Client: The target is a DUF3347 domain-containing protein from Bacteroidota, and the binder is a nanobody, numbered straight along its chain. Structures and binding verdicts alike are computed from predicted models; nothing here is measured.
Target sequence: MKTIILIAVASISILACNSDDKQSQETSVTGTDTSQTEAQASPGVNSINPIKEVVSSYLNLKNALANDDGKAAALAGSAVQKAIANADTASFSADQKKMFAEVNEDAIEHAEHIAANATNIEHQREHFETLSKDLYDMVKAFGTSQTLYQTHCPMYNKNKGANWLSETKEVKNPYFGSKMLTCGEVKEQIN
Starting nanobody: QVQLQESGGGLVQAGGSLRLSCATSTHLFRLDFVAWFRQAPGKEREFVAVLSLIGGSADYANSVKNRFTISRDNAKNTVYLQMNSLKPEDTAVYYCAAKELSSDPTYSGGDVNWGQGTQVTVSS

Backbone model:
């Protein structure tokens, strides 16, 4: 008779087996499933990354400065300040809490100065340089829900250079704006 | 406002060399930097190289490292771009850009002045 094989429907066992309570695949118990349920959750893939609003508001700020728009940059700076202050730290690992504690006060201070200086875009850009370093550190520690590009212009700040994060490979320089909009080169892609 | 004039472009075969010149209307010690950019047809202007005139350091785009060298001649108020091992993809209009040195040491802003450009064509 033919059909015997369909019983391989035992494949249904699949679900049971896939229940994974076994930490299939040894797996090994590298302590896999035990305590790392939330580590398994992959929040950066299907959940809200805890710094997503910080990154989104930072990108708005970057784009405002690239467009020479000090008023929009001030509004975006206020949004960055608020997003950092409202970040949900309850899900942070010990290392993430330590890193965040080291940079959040600095990042808030720089964002506050950007928000307070709508009519002095050069002053906003000075603070944006340091804020961008803090954002890079946050992104490396928490990951990102979107691809980002670390971009570098060698000529800003008396040729010391400066970095920024961008959502695109296209170079739109926030430090020079229209004076030298394409000054920069992508140095790193962050997924 | 500093005036810039590029020269030294032309047609060259792949593997060849050219030296571009950026003559400035002022002494180089009055400048913060001189940079080279290039623009191929249908593309945006892109960074090539920069020479800091304060500290003398240079930086290059990855696509030209080890093939291009930026240098200066203070007596002629000129910055050079030596381009070796040229490739067809180096074909572009090359522009120099410069920023004047600010008398305020804390000021990082200021205007960037551009030259008119010089054509470089690298044939295969």
């Amino acid at each position: 008779m033919k059909t015997i094989i369909l019983i391989a429907v035992a494949s249904i066992s699949i679900l049971a087996c896939n229940s994974d309570d076994k930490q299939s695949q040894e797996t090994s118990v590298t302590g896999t499933d035990t305590s790392q349920t939330e580590a398994q959750a992959s929040p950066g893939v299907n959940s809200i990354n805890p710094i997503k609003e910080v990154v989104s508001s930072y990108l708005n700020l970057k784009n405002a400065l690239a467009n020479d728009d000090g008023k929009a940059a001030a509004l975006a700076g206020s949004a960055v300040q608020k997003a950092i202050a409202n970040a949900d730290t309850a899900s942070f690992s010990a290392d993430q809490k330590k890193m965040f504690a080291e940079v959040n006060e600095d990042a808030i201070e720089h964002a506050e100065h950007i928000a307070a200086n709508a009519t002095n875009i050069e002053h906003q850009r000075e603070h944006f340089e340091t804020l961008s370093k803090d954002l890079y550190d946050m992104v490396k520690a928490f990951g990102t829900s979107q691809t980002l590009y670390q971009t570098h212009c060698p000529m800003y700040n008396k040729n010391k250079g400066a970095n920024w994060l961008s959502e695109t490979k296209e170079v739109k320089n926030p430090y020079f704006g229209s004076k030298m909009l394409t000054c920069g080169e992508v140095k790193e892609q962050i997924n | 406002q500093v005036q810039l004039q590029e020269s030294g472009g032309g047609l060259v075969q792949a593997g060849g060399s050219l030296r571009l010149s950026c003559a400035t209307s002022t002494h180089l010690f009055r400048l913060d930097f001189v940079a080279w950019f290039r623009q191929a047809p249908g593309k945006e202007r892109e960074f090539v190289a920069v020479l800091s005139l304060i500290g003398g350091s240079a930086d290059y785009a990855n696509s030209v490292k080890n093939r291009f060298t930026i240098s200066r001649d203070n007596a002629k108020n000129t910055v050079y771009l030596q381009m070796n091992s040229l490739k067809p993809e180096d074909t572009a209009v090359y522009y120099c850009a410069a920023k004047e040195l600010s008398s305020d040491p804390t000021y990082s802003g200021g205007d960037v002045n551009w030259g008119q450009g010089t054509q470089v064509t690298v044939s295969s």
Trial 1 is threonine 106 to phenylalanine, in CDR3. What does the threonine do, and what follows?

Consultant: Thr106 only brushes the target's Glu126. The substitution's predicted effect is negative, so the working design stays as it is. Phe106 has no reliably placed contacts, so the model offers no explanation.

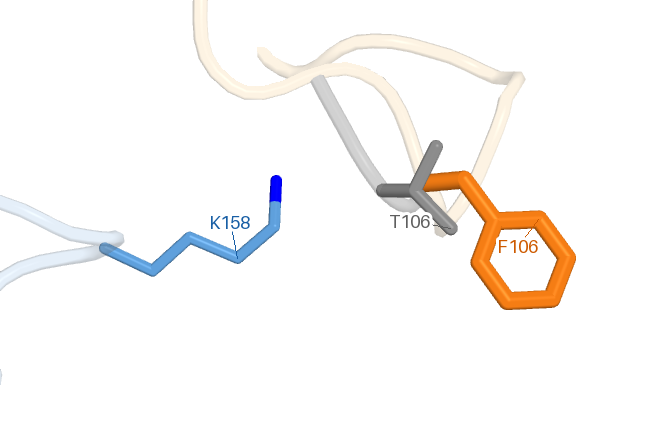
Threonine 106 to phenylalanine, near the target's Lys158 (old side chain gray, new one orange, target residues blue). Only one of the repeated predictions is pictured each time, with dashes for its possible hydrogen bonds; only those that persist from model to model count as bonds in the text.

Client: Trial 2 combines phenylalanine 29 to serine in CDR1 with serine 108 to proline and valine 112 to phenylalanine in CDR3.

Consultant: Val112 packs against the target's Phe176, Lys179 and Met180. Ser108 lightly meets Glu126, Tyr156 and Asn157, and Phe29 has no lasting contact. Together the substitutions are predicted to be severely damaging, and none is kept. The new side chains aren't placed reliably, and the trial can't say which one does the harm.

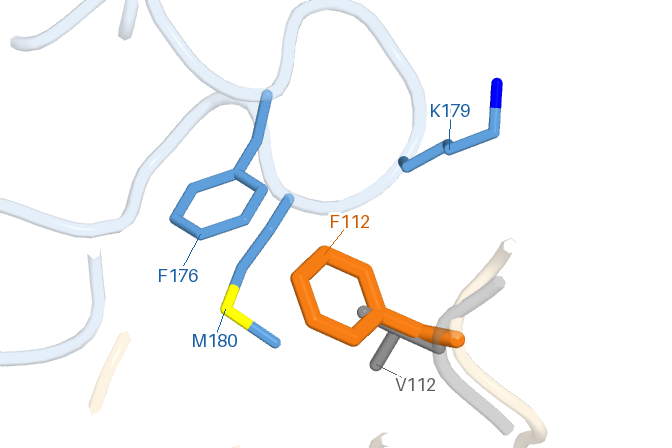
Valine 112 to phenylalanine, with the target's Phe176, Lys179 and Met180.

Client: Trial 3 takes aspartate 32 to tyrosine in CDR1, serine 52 to leucine in CDR2, and threonine 106 to phenylalanine again.

Consultant: Asp32 holds the target's Asn159 through both backbone and side-chain hydrogen bonds. Ser52 also hydrogen-bonds to Asn159 and packs on it, while Thr106 just grazes Glu126. This trio is expected to enhance affinity greatly, and all three substitutions join the working design.

Tyr32 keeps the backbone bond and now packs on Lys158; Leu52 still packs on Asn159 but gives up its hydrogen bond. Nearby, Ile54 gains a backbone bond to Asn159. Tyrosine's larger surface may suit Lys158, but the gain belongs to the group. Phe106 alone was unfavorable in the starting design.

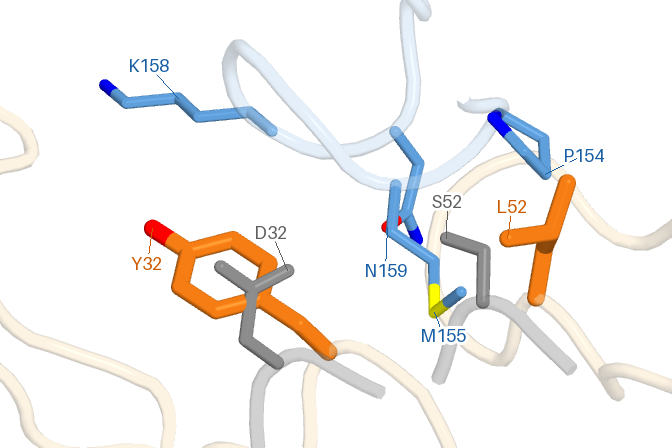
Aspartate 32 to tyrosine and serine 52 to leucine, with the target's Pro154, Met155, Lys158 and Asn159.

Client: In trial 4, phenylalanine 33 in CDR1 becomes methionine. What does the phenylalanine touch?

Consultant: It packs on the target's Met155 and Met180. Predicted affinity decreases sharply with methionine, which is dropped. Met33 still reaches Met155 and adds Lys158, but loses Met180. Next door, Tyr32 loses both its packing on Lys158 and its backbone bond to Asn159. That disturbance probably outweighs the new contacts.

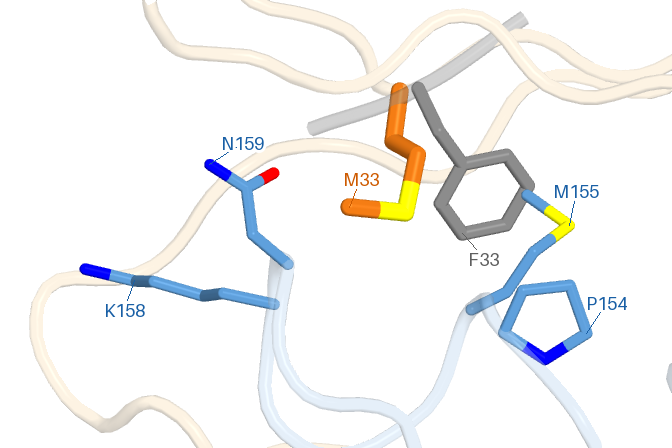
Phenylalanine 33 to methionine, the old binder laid onto the new pose, with the target's Pro154, Met155, Lys158 and Asn159.

Client: Trial 5 tests leucine 52 to serine by itself. The leucine packs on the target's Asn159.

Consultant: The modelled interface deteriorates, and Leu52 stays. Ser52 recovers a hydrogen bond to Asn159 and still packs there, but Ile54 loses its backbone bond to Asn159 and Asn62 its bond to the target's Glu185. The recovered bond apparently doesn't make up for those losses.

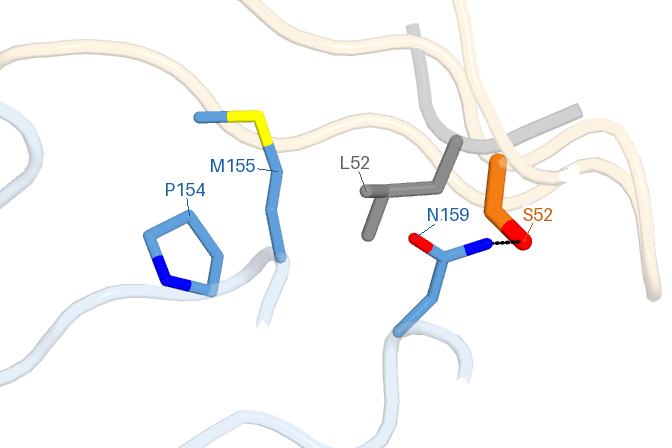
Leucine 52 to serine, with the target's Pro154, Met155 and Asn159.

Client: Trial 6 brings in three tyrosines, replacing phenylalanine 33, isoleucine 54 in CDR2 and glycine 110 in CDR3.

Consultant: Phe33 packs on the target's Met155 and Met180, Ile54 gives Asn159 a backbone hydrogen bond, and Gly110 lies lightly against Lys179. The combined effect is predicted to be strongly damaging, so the working design is unchanged. No new contact is dependable. Added bulk may be hard to fit, but the three can't be separated.

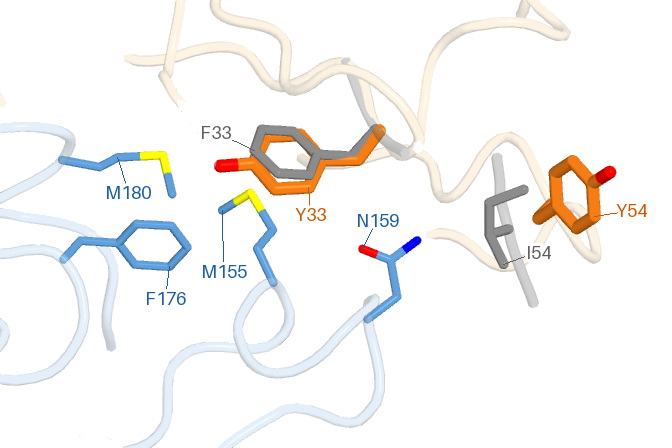
Phenylalanine 33 and isoleucine 54 to tyrosine, the variant laid onto the earlier design's pose, with the target's Met155, Asn159, Phe176 and Met180.

Client: Trial 7 has tyrosine 32 to aspartate, leucine 52 to serine and serine 108 to proline.

Consultant: Tyr32 packs on the target's Lys158 and has a backbone bond to Asn159. Leu52 packs on Asn159, and Ser108 lightly touches Glu122 and Lys179. Predicted affinity falls a long way, and nothing is carried forward. Again the new contacts can't be trusted. Serine 52 was unfavorable alone, but less severely; how aspartate 32 and proline 108 share the rest is unresolved.

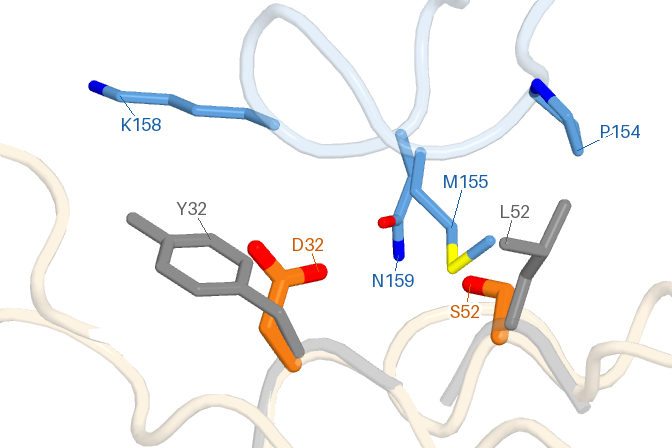
Tyrosine 32 to aspartate and leucine 52 to serine, the variant laid onto the earlier design's pose, with the target's Pro154, Met155, Lys158 and Asn159.

Client: Trial 8 changes isoleucine 54 to asparagine, phenylalanine 106 to asparagine and aspartate 111, also in CDR3, to threonine.

Consultant: Ile54 contributes its backbone bond to the target's Asn159, Phe106 skims Glu126, and Asp111 forms a salt bridge with Lys179. As a set, these are expected to reduce affinity greatly, and the working design stands. The variant's contacts are unreliable. Threonine has no charge to keep that salt bridge, a plausible part of the loss, though not an isolated one.

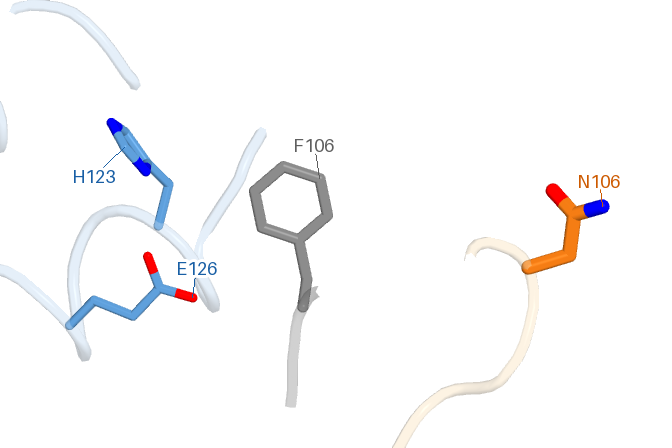
Phenylalanine 106 to asparagine, the variant laid onto the earlier design's pose, with the target's His123 and Glu126.

Client: Trial 9 turns tyrosine 32 to serine, leucine 52 to aspartate and serine 108 to aspartate. The old contacts are those of trial 7?

Consultant: Yes: Lys158 and Asn159 for Tyr32, Asn159 for Leu52, and light touches on Glu122 and Lys179 for Ser108. The predicted effect is positive, and all three enter the working design.

Ser32 bonds to Asn159 through backbone and side chain, and Asp52 hydrogen-bonds to Asn159 while packing on it. Asp108's side chain bonds to the backbone of Asn157 and Lys158. Small or acidic polar groups seem to suit this polar stretch, though the credit is shared.

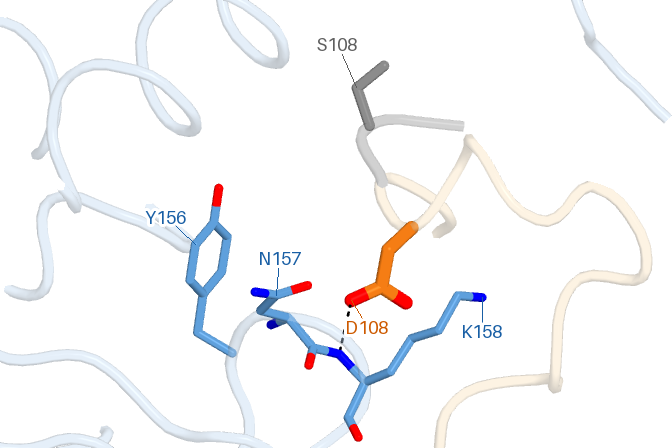
Serine 108 to aspartate, the old binder laid onto the new pose, with the target's Tyr156, Asn157 and Lys158.

Client: Trial 10 is glycine 110 to serine. The glycine now has a backbone hydrogen bond to the target's Lys179.

Consultant: Predicted affinity decreases, and the glycine remains. Ser110 merely grazes Lys179, while Asp108 loses its bonds to the backbone of Asn157 and Lys158. Even a small side chain here may disturb the loop that positions Asp108.

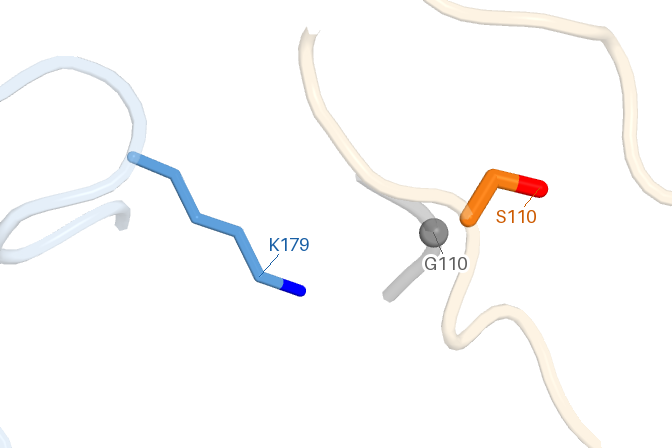
Glycine 110 to serine, with the target's Lys179.

Client: Trial 11 joins leucine 53 to isoleucine in CDR2 with tyrosine 107 to arginine and glycine 109 to lysine in CDR3.

Consultant: Leu53 slightly touches the target's Asn159, Tyr107 has a backbone bond to Lys158, and Gly109 skims Glu122. The modelled interface worsens, and the set is left out. Arg107 gains a salt bridge with Glu126, but Ile53 and Lys109 find no stable partner. Ile54 stops packing on Lys158, and Asp108 loses its bond to Asn157's backbone. One new charge pair evidently doesn't rescue the combination.

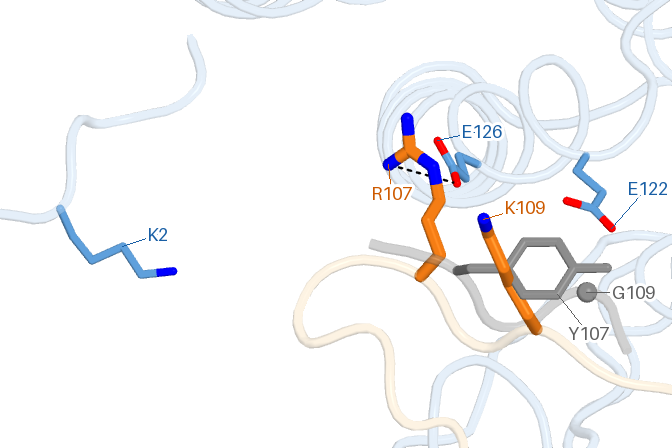
Tyrosine 107 to arginine and glycine 109 to lysine, with the target's Lys2, Glu122 and Glu126.

Client: Trial 12 has aspartate 52 to threonine, isoleucine 54 to asparagine and aspartate 111 to glycine.

Consultant: Asp52 hydrogen-bonds to and packs on the target's Asn159, Ile54 packs on Lys158, and Asp111 forms the salt bridge with Lys179. The predicted effect is strongly negative, and all three are rejected. Thr52 keeps only the packing. Asn54 finds a bond to Asn159, but Gly111 has no charge for Lys179. Losing that charge pair likely contributes, in a proportion this trial can't give.

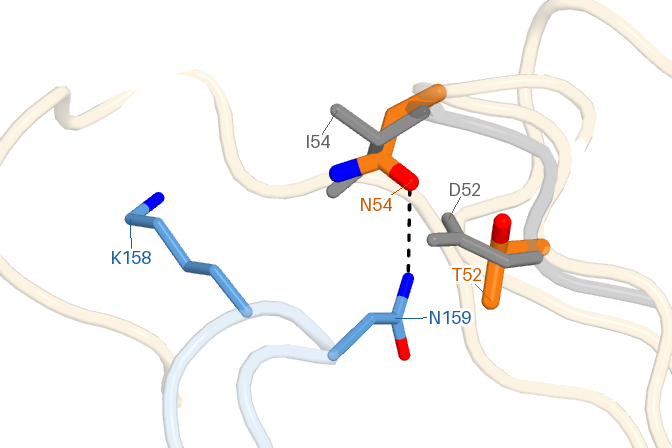
Isoleucine 54 to asparagine and aspartate 52 to threonine, with the target's Lys158 and Asn159.

Client: Trial 13 is isoleucine 54 to valine, aspartate 104 in CDR3 to glutamate, and aspartate 108 to phenylalanine.

Consultant: Ile54 packs on the target's Lys158, Asp104 touches it lightly, and Asp108 bonds to the backbone of Asn157 and Lys158. The group is expected to reduce affinity, so the working design keeps its residues. Phe108 packs broadly over Glu126, Tyr156, Asn157 and Lys158, but its side chain can't form aspartate's hydrogen bonds. Val54 loses touch, and Glu104 changes little.

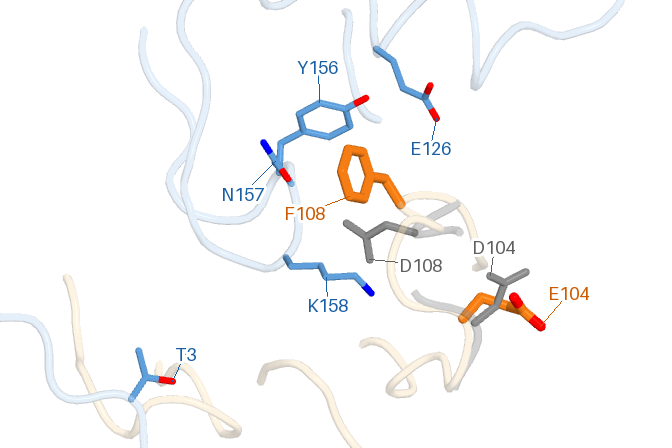
Aspartate 108 to phenylalanine and aspartate 104 to glutamate, with the target's Thr3, Glu126, Tyr156, Asn157 and Lys158.

Client: Trial 14 pairs valine 50 to glutamine in CDR2 with serine 102 to glutamate and valine 112 to isoleucine in CDR3.

Consultant: Val50 packs on the target's Pro154 and Met155, Ser102 brushes Lys158, and Val112 packs on Phe176 and Lys179. Together they are predicted to be highly damaging, and none is retained. The binder's pose shifts: Gln50 loses Pro154, Ile112 keeps only light contacts, and Gly110 loses its backbone bond to Lys179. Polar glutamine probably suits this greasy patch less well than valine, but its share is unknown.

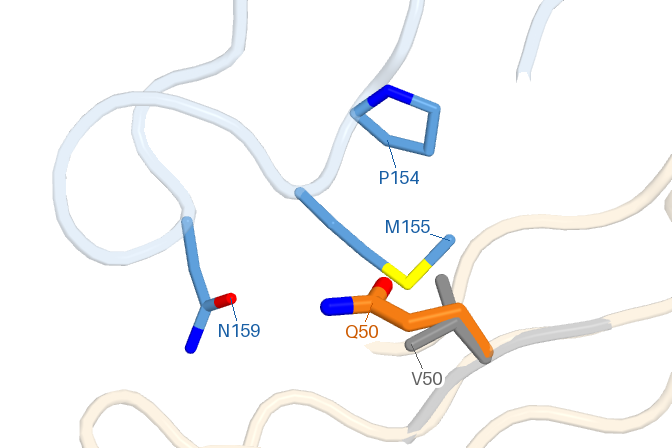
Valine 50 to glutamine, the old binder laid onto the new pose, with the target's Pro154, Met155 and Asn159.

Client: Trial 15 cuts phenylalanine 33 to alanine. The phenylalanine packs on the target's Met155, Asn159 and Met180.

Consultant: The modelled interface improves, and Ala33 is carried forward. Alanine itself hardly meets Met155 and Asn159. However, the CDR3 residue Lys99 gains side-chain hydrogen bonds to Met155's backbone and to Asn159. The smaller residue may leave room for that lysine, at the cost of some packing on Met155 by Phe37 and Phe47.

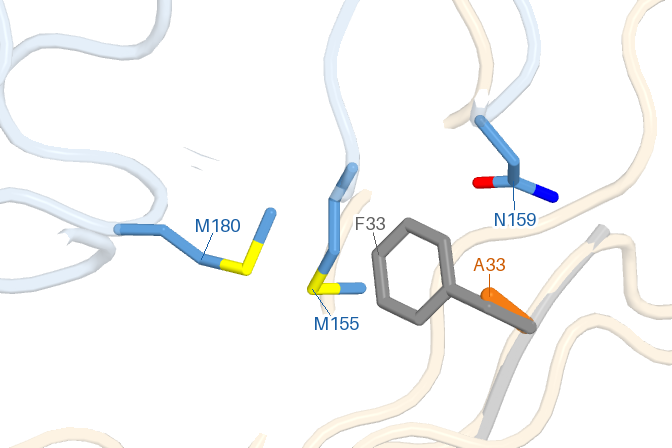
Phenylalanine 33 to alanine, with the target's Met155, Asn159 and Met180.

Client: Trial 16 is valine 50 to phenylalanine. The valine still packs on the target's Pro154 and Met155.

Consultant: This one is predicted to be tolerated, with affinity essentially unchanged; the working design keeps valine. Phe50 holds both contacts and adds Asn159, while Asp59 in CDR2 stops packing on Pro154. The larger nonpolar surface seems to gain about as much as it costs.

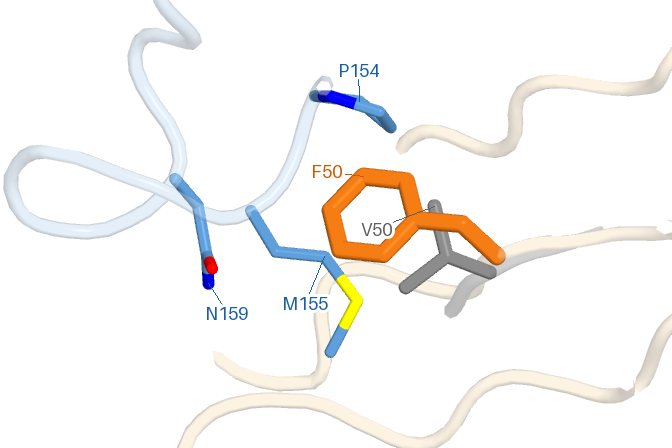
Valine 50 to phenylalanine, with the target's Pro154, Met155 and Asn159.

Client: Trial 17 is alanine 35 to isoleucine, in CDR1. The alanine packs on the target's Met155.

Consultant: Predicted affinity drops steeply, and Ala35 stays. Ile35 packs on Met155 and Met180, yet Lys99 loses its hydrogen bond to Asn159 and Asp59 its packing on Pro154. The extra bulk probably disturbs its neighbors.

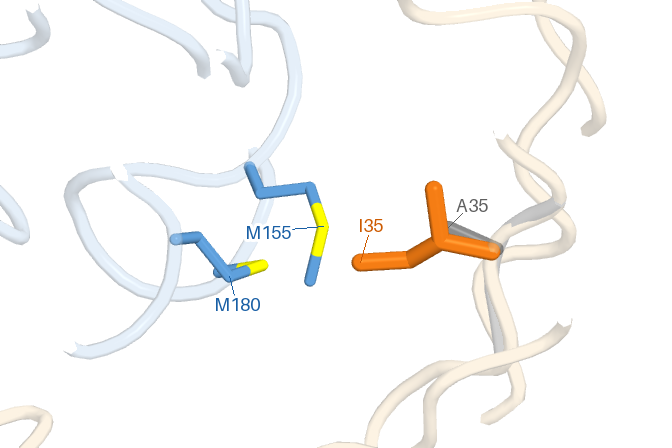
Alanine 35 to isoleucine, with the target's Met155 and Met180.

Client: Which design is the overall best, and what does it teach?

Consultant: It is the working design from trial 15, with Ser32, Ala33, Asp52, Phe106 and Asp108 replacing the starting residues. It is predicted to bind far better than the start.
Final nanobody: QVQLQESGGGLVQAGGSLRLSCATSTHLFRLSAVAWFRQAPGKEREFVAVLDLIGGSADYANSVKNRFTISRDNAKNTVYLQMNSLKPEDTAVYYCAAKELSSDPFYDGGDVNWGQGTQVTVSS

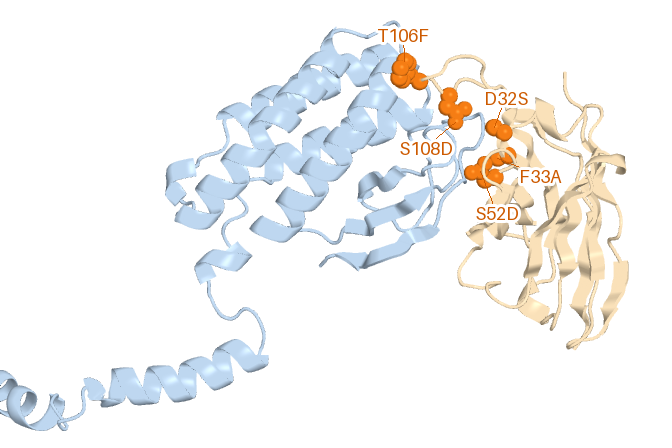
The whole final complex, target pale blue and binder pale orange, with the side chains that differ from the start as orange spheres.

Client: So what does this target want from a binder?

Consultant: The predictions favor polar side chains facing the target's 157–159 stretch: serine at 32 and aspartate at 52 and 108. Those three arrived together, so their separate worth is unproven, and context matters: at 52, leucine beat serine in an earlier design.

Around Met155 and Pro154, they favor small residues at 33 and 35, and a nonpolar one at 50, where valine and phenylalanine score alike. Lys99 then reaches Met155's backbone and Asn159. Methionine at 33 and isoleucine at 35 each look costly alone.

Near Lys179, keep Gly110, since serine alone is unfavorable. Asp111 and Val112 also look worth keeping, though they were changed only within groups. Avoid proline at 108, which appears only in strongly unfavorable sets, and don't trade Asp108's hydrogen bonds for aromatic bulk without testing that change alone. Phe106 remains uncertain: unfavorable by itself at the start, yet part of the group that gave a large predicted gain.